Q: The target is a Verrucomicrobiota protein of the transcriptional regulator superfamily, or one domain of it: MFGYGKMANYAIASLSYLAANYEKEGFKANSQTIATARNLSRPLVGKLMSQMSTAGLVNGTPGPGGGFFLSRAPKDITLLEIVRLFEKVEEALMCPFGPGWCGNGDPCPFHYELEDKRDEMMTWLAETNLEVFTKHPIKPEHGFVESEK

The starting design is a 94-residue minibinder: NIFDLFFSLMFPEENPYYKAYFEAMDILDEAEENGENLEEVSKKLLDFLKENGDDKIYERLKLALQYLSADSKEQLFHYFRWIIFLLFSPAASQ

How does it sit?

A: Nothing here is measured; structures and outcomes alike are computed. The binder's first helix lays Phe3, Phe6 and Leu9 across a hydrophobic patch around target Met121 and Trp124. Its fourth helix covers target Phe97 and Phe110, and its fifth sets Trp82 among target Leu93, Pro96 and Leu114. This is the first parent sequence, the running best against which each round of binder replacements is judged.

Q: Binder His78 rests on target Ala92 and hydrogen-bonds to its backbone. Does His78→Met help or harm binding?

A: Neither, by prediction, so the parent sequence stays. Methionine only grazes target Glu91 and Ala92; new packing by binder Ile2 and Leu68 may offset the lost bond.

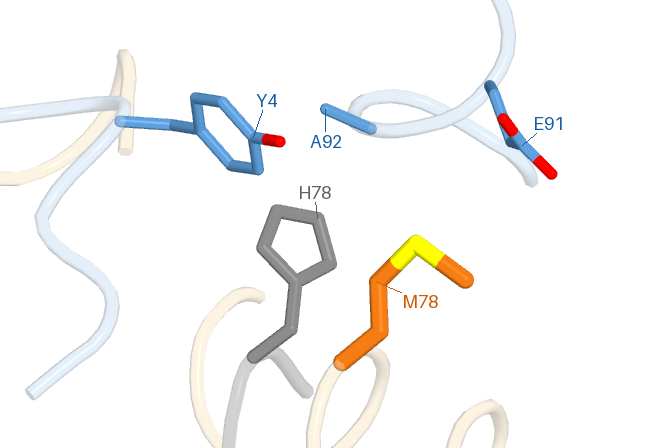
His78→Met near target Tyr4, Glu91 and Ala92, with the old side chain gray, the new orange and the target blue. Only one of the repeated predictions is pictured each time, with dashes for its possible hydrogen bonds; the text counts only contacts that most of the models share.

Q: Ala64 touches target Phe97 and Phe110, Tyr79 touches Pro96, and Trp82 hydrogen-bonds to the target backbone at Leu93 and Met94. What does Ala64→Val/Tyr79→Arg/Trp82→Gln do to complex formation?

A: It is predicted to be strongly disfavoured, with no reliable placement of the binder. Losing tryptophan's broad packing surface is a plausible cause, though not an isolated one.

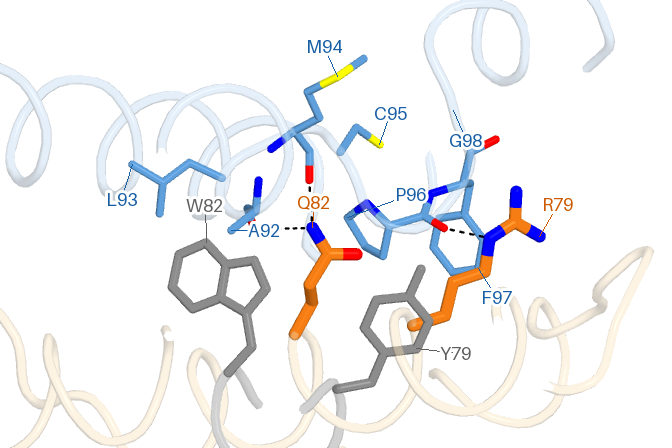
Trp82→Gln and Tyr79→Arg beside target Ala92 through Gly98.

Q: Ser89 lies against target Lys117. Is Ala64→Val/Tyr79→Ile/Ser89→Asp likely to strengthen binding?

A: No, the prediction is much weaker binding, and the new contacts are uncertain. Valine recurs from the previous round and may crowd the target's two phenylalanines, but its companions could share the blame.

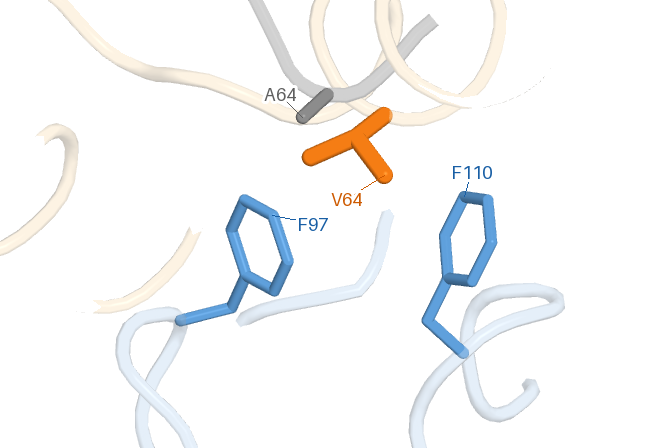
Ala64→Val beside target Phe97 and Phe110.

Q: Phe11 brushes target Lys117, Ile83 covers target Pro96 and Phe97, and Leu86 meets target Glu113, Leu114 and Lys117. Does Phe11→Tyr/Ile83→Gly/Leu86→Ala do anything to binding?

A: Yes, it weakens predicted binding, leaving no dependable arrangement. Trimming two hydrophobic side chains probably leaves gaps, and glycine may loosen the helix.

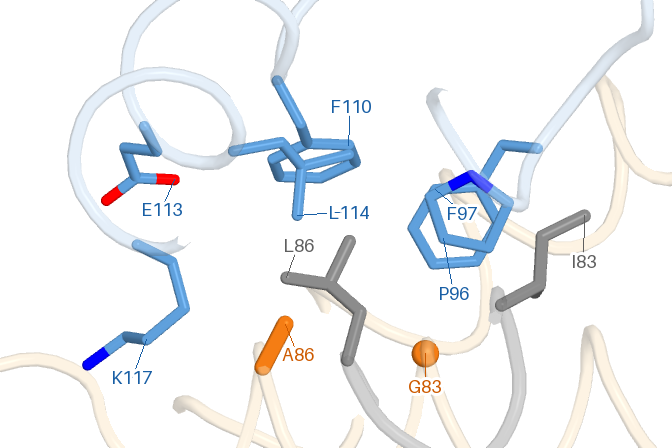
Leu86→Ala and Ile83→Gly near target Pro96, Phe97, Leu114 and Lys117.

Q: Phe6 sits on target Met121, Trp124 and Leu125, and Tyr79 on target Pro96. Is Phe6→Leu/Tyr79→Ile expected to keep, gain or lose binding?

A: It is expected to keep it, and is not carried forward. Leucine still reaches Met121 and Leu125, and isoleucine Pro96, so neither ring seems essential. That shifts suspicion in the third round toward binder Val64 or Asp89.

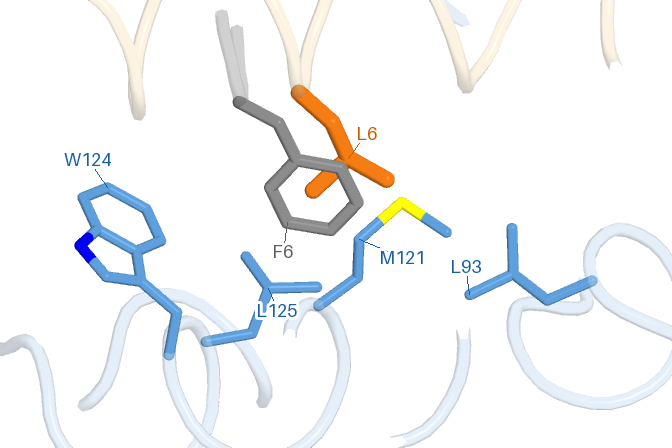
Phe6→Leu among target Leu93, Met121, Trp124 and Leu125.

Q: Ile2 skims target Gly5, Val83, Val89 and Leu125, while Leu86 leans on target Leu114 and its neighbours. How does Ile2→Val/Leu86→Gly change affinity?

A: Predicted affinity falls, and the binder's position becomes uncertain. Both rounds that shrink Leu86 fare worse, suggesting its bulk matters, though neither changes it alone.

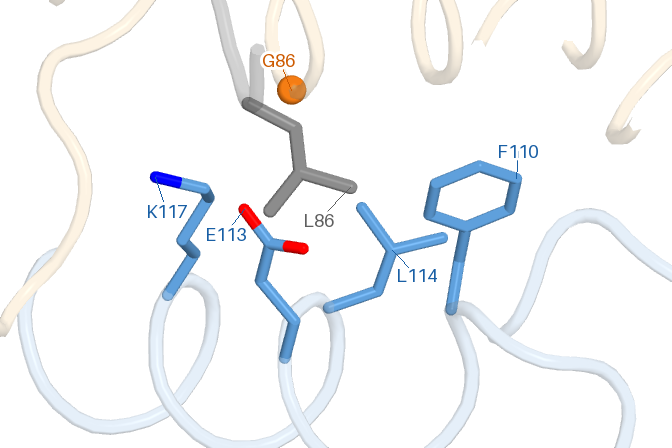
Leu86→Gly facing target Phe110, Glu113, Leu114 and Lys117.

Q: Phe85 presses against target Lys117 and Met121. Does Phe85→Asp help or harm?

A: It harms predicted binding severely, and no trustworthy complex emerges. Aspartate could in principle pair with lysine, but this spot apparently needs hydrophobic cover for the methionine and the lysine's carbon chain.

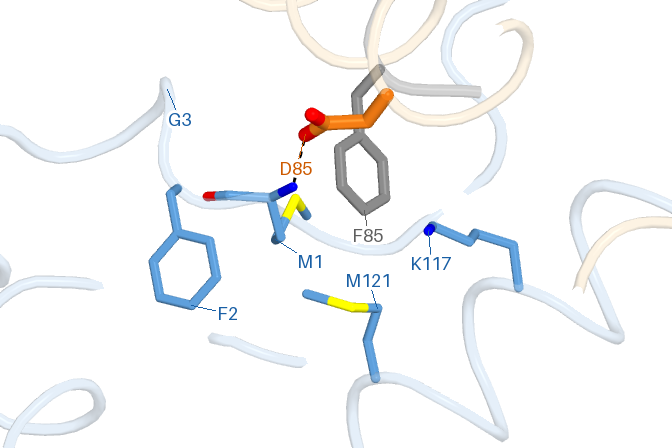
Phe85→Asp near target Phe2, Lys117 and Met121.

Q: Back to His78, on target Ala92. What is the outlook for complex formation with His78→Ile?

A: It is predicted to be disfavoured. Isoleucine touches target Tyr4 instead. Methionine loses the same hydrogen bond without penalty, so isoleucine's branching near the backbone may be the poor fit.

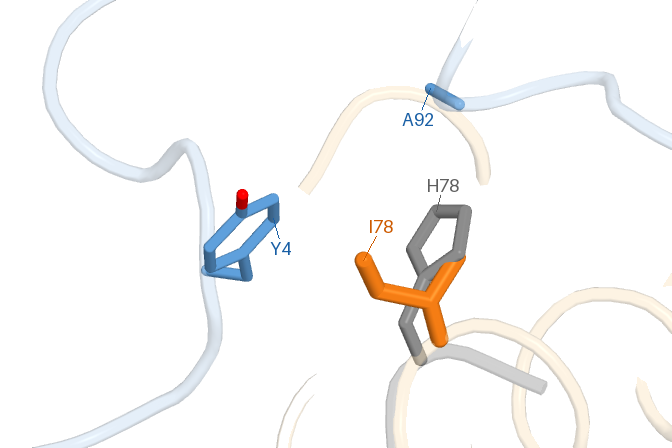
His78→Ile with target Tyr4 and Ala92.

Q: Arg60 forms a salt bridge with target Glu113. Is Arg60→Leu likely to strengthen binding?

A: No, it is predicted to weaken it. Leucine contacts target Phe110, but the bridge disappears, as does binder Trp82's hydrogen bond to target Leu93. Hydrophobic contact apparently cannot repay those polar losses.

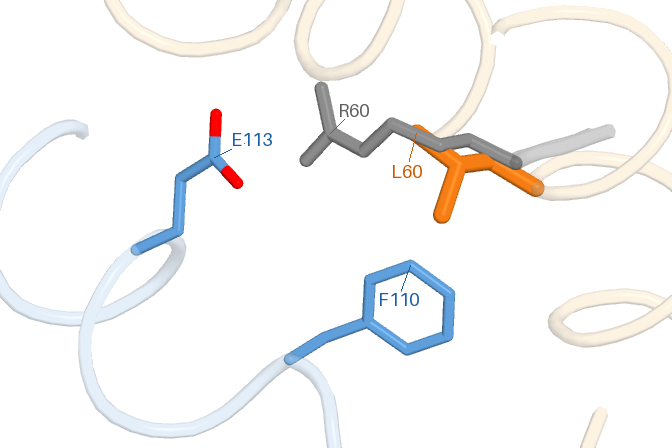
Arg60→Leu beside target Phe110 and Glu113.

Q: Tyr18 lightly touches target Glu141 and His142, and Ala64 nestles against target Phe97 and Phe110. Does Tyr18→Phe/Ala64→Asp affect binding at all?

A: Yes, modelled binding weakens sharply, with no credible placement. Burying a charge against two aromatic rings seems a likelier cause than removing a peripheral hydroxyl.

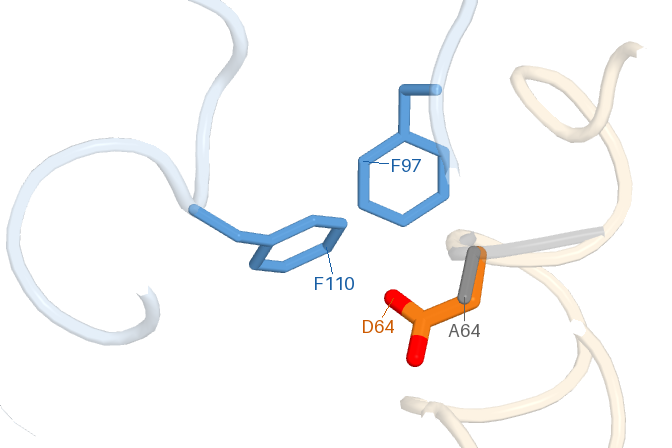
Ala64→Asp beside target Phe97 and Phe110.

Q: Ile2 has only glancing contacts, and Ser8 hydrogen-bonds to the backbone of target His142. Should Ile2→Phe/Ser8→Asp keep, gain or lose binding?

A: Keep it, by prediction, so the parent sequence is unchanged. Phenylalanine settles on target Gly5 and Leu93, and aspartate hydrogen-bonds to His142. The contacts don't explain why the added packing brings no gain.

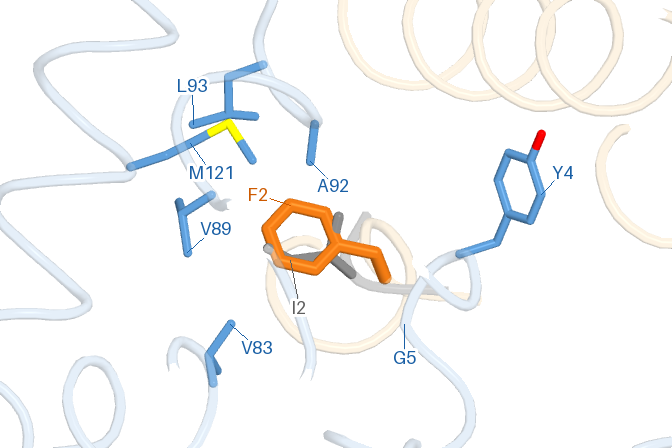
Ile2→Phe near target Gly5, Val83, Val89 and Leu93.

Q: Leu5 lies against target Ile12 and Phe144, and Arg60 pairs with target Glu113. How does Leu5→Gln/Arg60→Pro change affinity?

A: Computed affinity drops steeply, and the geometry is unreliable. Glutamine brings a polar group to a greasy patch, while proline forfeits the salt bridge and may distort its helix. Either could be responsible.

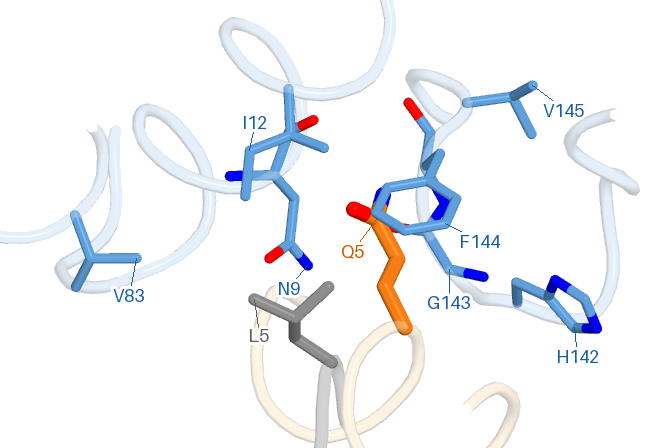
Leu5→Gln, overlaid on the parent sequence's pose, near target Asn9, Ile12 and Phe144.

Q: Asn1 just brushes target Tyr4, Gly5, Lys6 and Asn9. Does Asn1→Ser help or harm?

A: It helps predicted binding, and this becomes the parent sequence. The serine's backbone hydrogen-bonds to target Asn9, perhaps because a smaller side chain lets the chain's end settle closer.

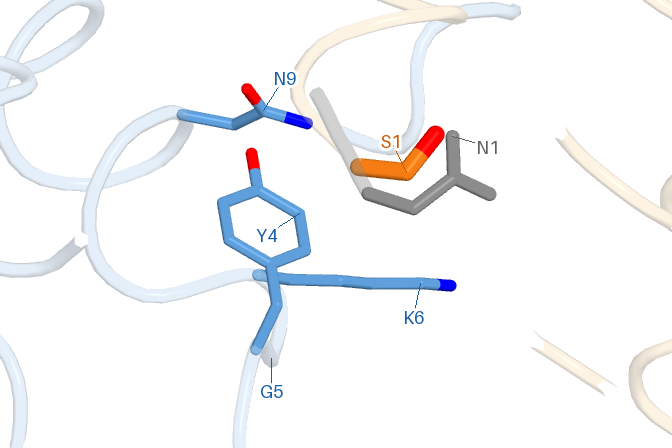
Asn1→Ser among target Tyr4, Gly5, Lys6 and Asn9.

Q: Phe6 now touches target Glu120, Met121 and Trp124, and Tyr79 still meets target Pro96. What does Phe6→Tyr/Tyr79→Trp mean for complex formation?

A: It is predicted to be favoured, and both replacements join Ser1. Tyrosine keeps the packing and adds a hydrogen bond to Glu120, while tryptophan spans target Met94 and Pro96. Either addition could explain the gain.

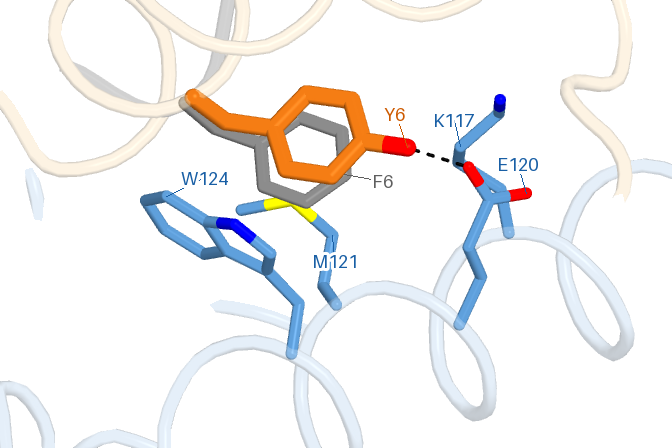
Phe6→Tyr among target Lys117, Glu120, Met121 and Trp124.

Q: Leu5 contacts target Ile12, Trp124, Phe133 and Phe144; His78 contacts target Phe2, Tyr4 and Ala92; Trp79 covers target Met94 and Pro96. Is Leu5→Ile/His78→Asn/Trp79→Asn likely to strengthen binding?

A: Yes, that is the prediction, and all three enter the parent sequence. Ile5 stays in the hydrophobic patch, trading target Phe133 for Asn9. Asn78 keeps the hydrogen bond to Ala92's backbone, Asn79 adds one to Pro96's, and binder Trp82 regains its bond to target Leu93, lost in the previous round. Short amides may suit this exposed backbone, though no replacement can be credited alone.

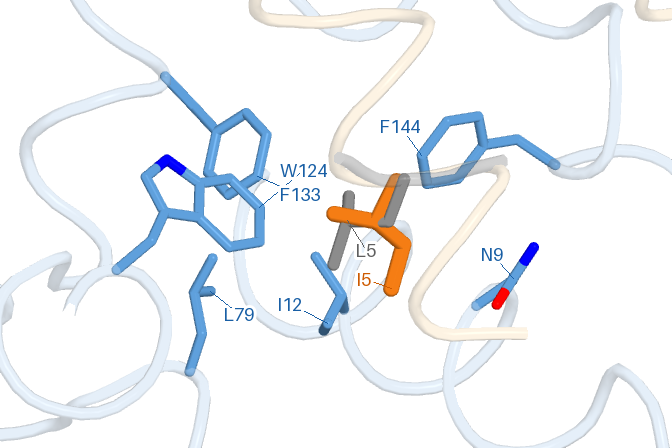
Leu5→Ile among target Asn9, Ile12, Trp124, Phe133 and Phe144.

Q: Glu13 forms a salt bridge with target Lys139 but sits near the like-charged target Glu141. Binder Glu23 and Asp54 make no lasting contact. Does Glu13→Pro/Glu23→Lys/Asp54→Leu do anything to binding?

A: Not really; it is predicted to be neutral and is not kept. Proline rests on Glu141, and losing an attraction along with a repulsion may cancel out. The other two remain off the interface.

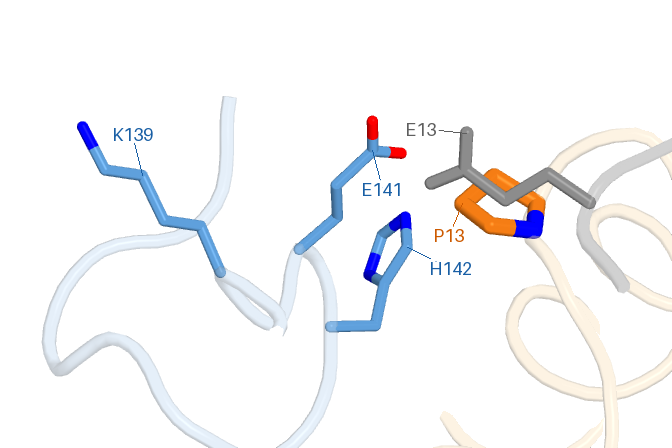
Glu13→Pro near target Lys139, Glu141 and His142.

Q: Which design is best overall?

A: The one carrying Asn1→Ser/Leu5→Ile/Phe6→Tyr/His78→Asn/Tyr79→Asn, which has a confidently modelled interface and is predicted to bind far better than the start: SIFDIYFSLMFPEENPYYKAYFEAMDILDEAEENGENLEEVSKKLLDFLKENGDDKIYERLKLALQYLSADSKEQLFNNFRWIIFLLFSPAASQ

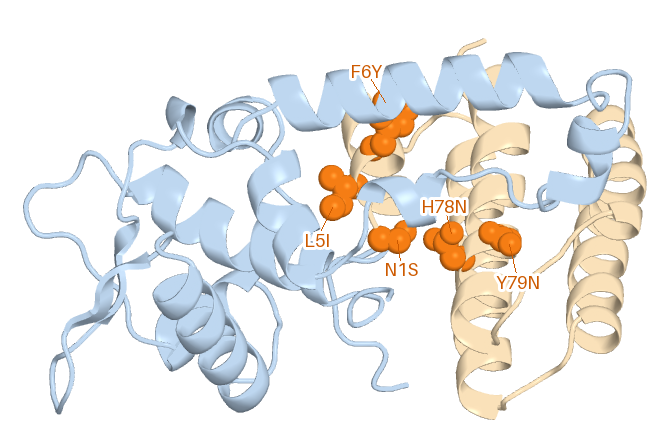
The final complex, with the target pale blue, the binder pale orange and side chains that differ from the start as orange spheres.

Q: So what does this target want from a binder?

A: The predictions favour a hydrophobic core. Binder Trp82, Ile83, Phe85 and Leu86 cover the target surface between Pro96 and Met121, small Ala64 fits against target Phe97 and Phe110, and nonpolar side chains at binder positions 5 and 9 meet target Trp124. Of these, only Phe85 is tested alone.

Around that core they favour polar partners: Ser1 by target Asn9, Arg60 by target Glu113 and, on evidence from combined replacements, Tyr6 by target Glu120 and asparagines at 78 and 79 along the target's backbone. They argue against aspartate at binder position 85, isoleucine at 78 and losing Arg60, and less directly against bulk or charge at 64, polar residues at 5 or 82, and shrinking 83 or 86.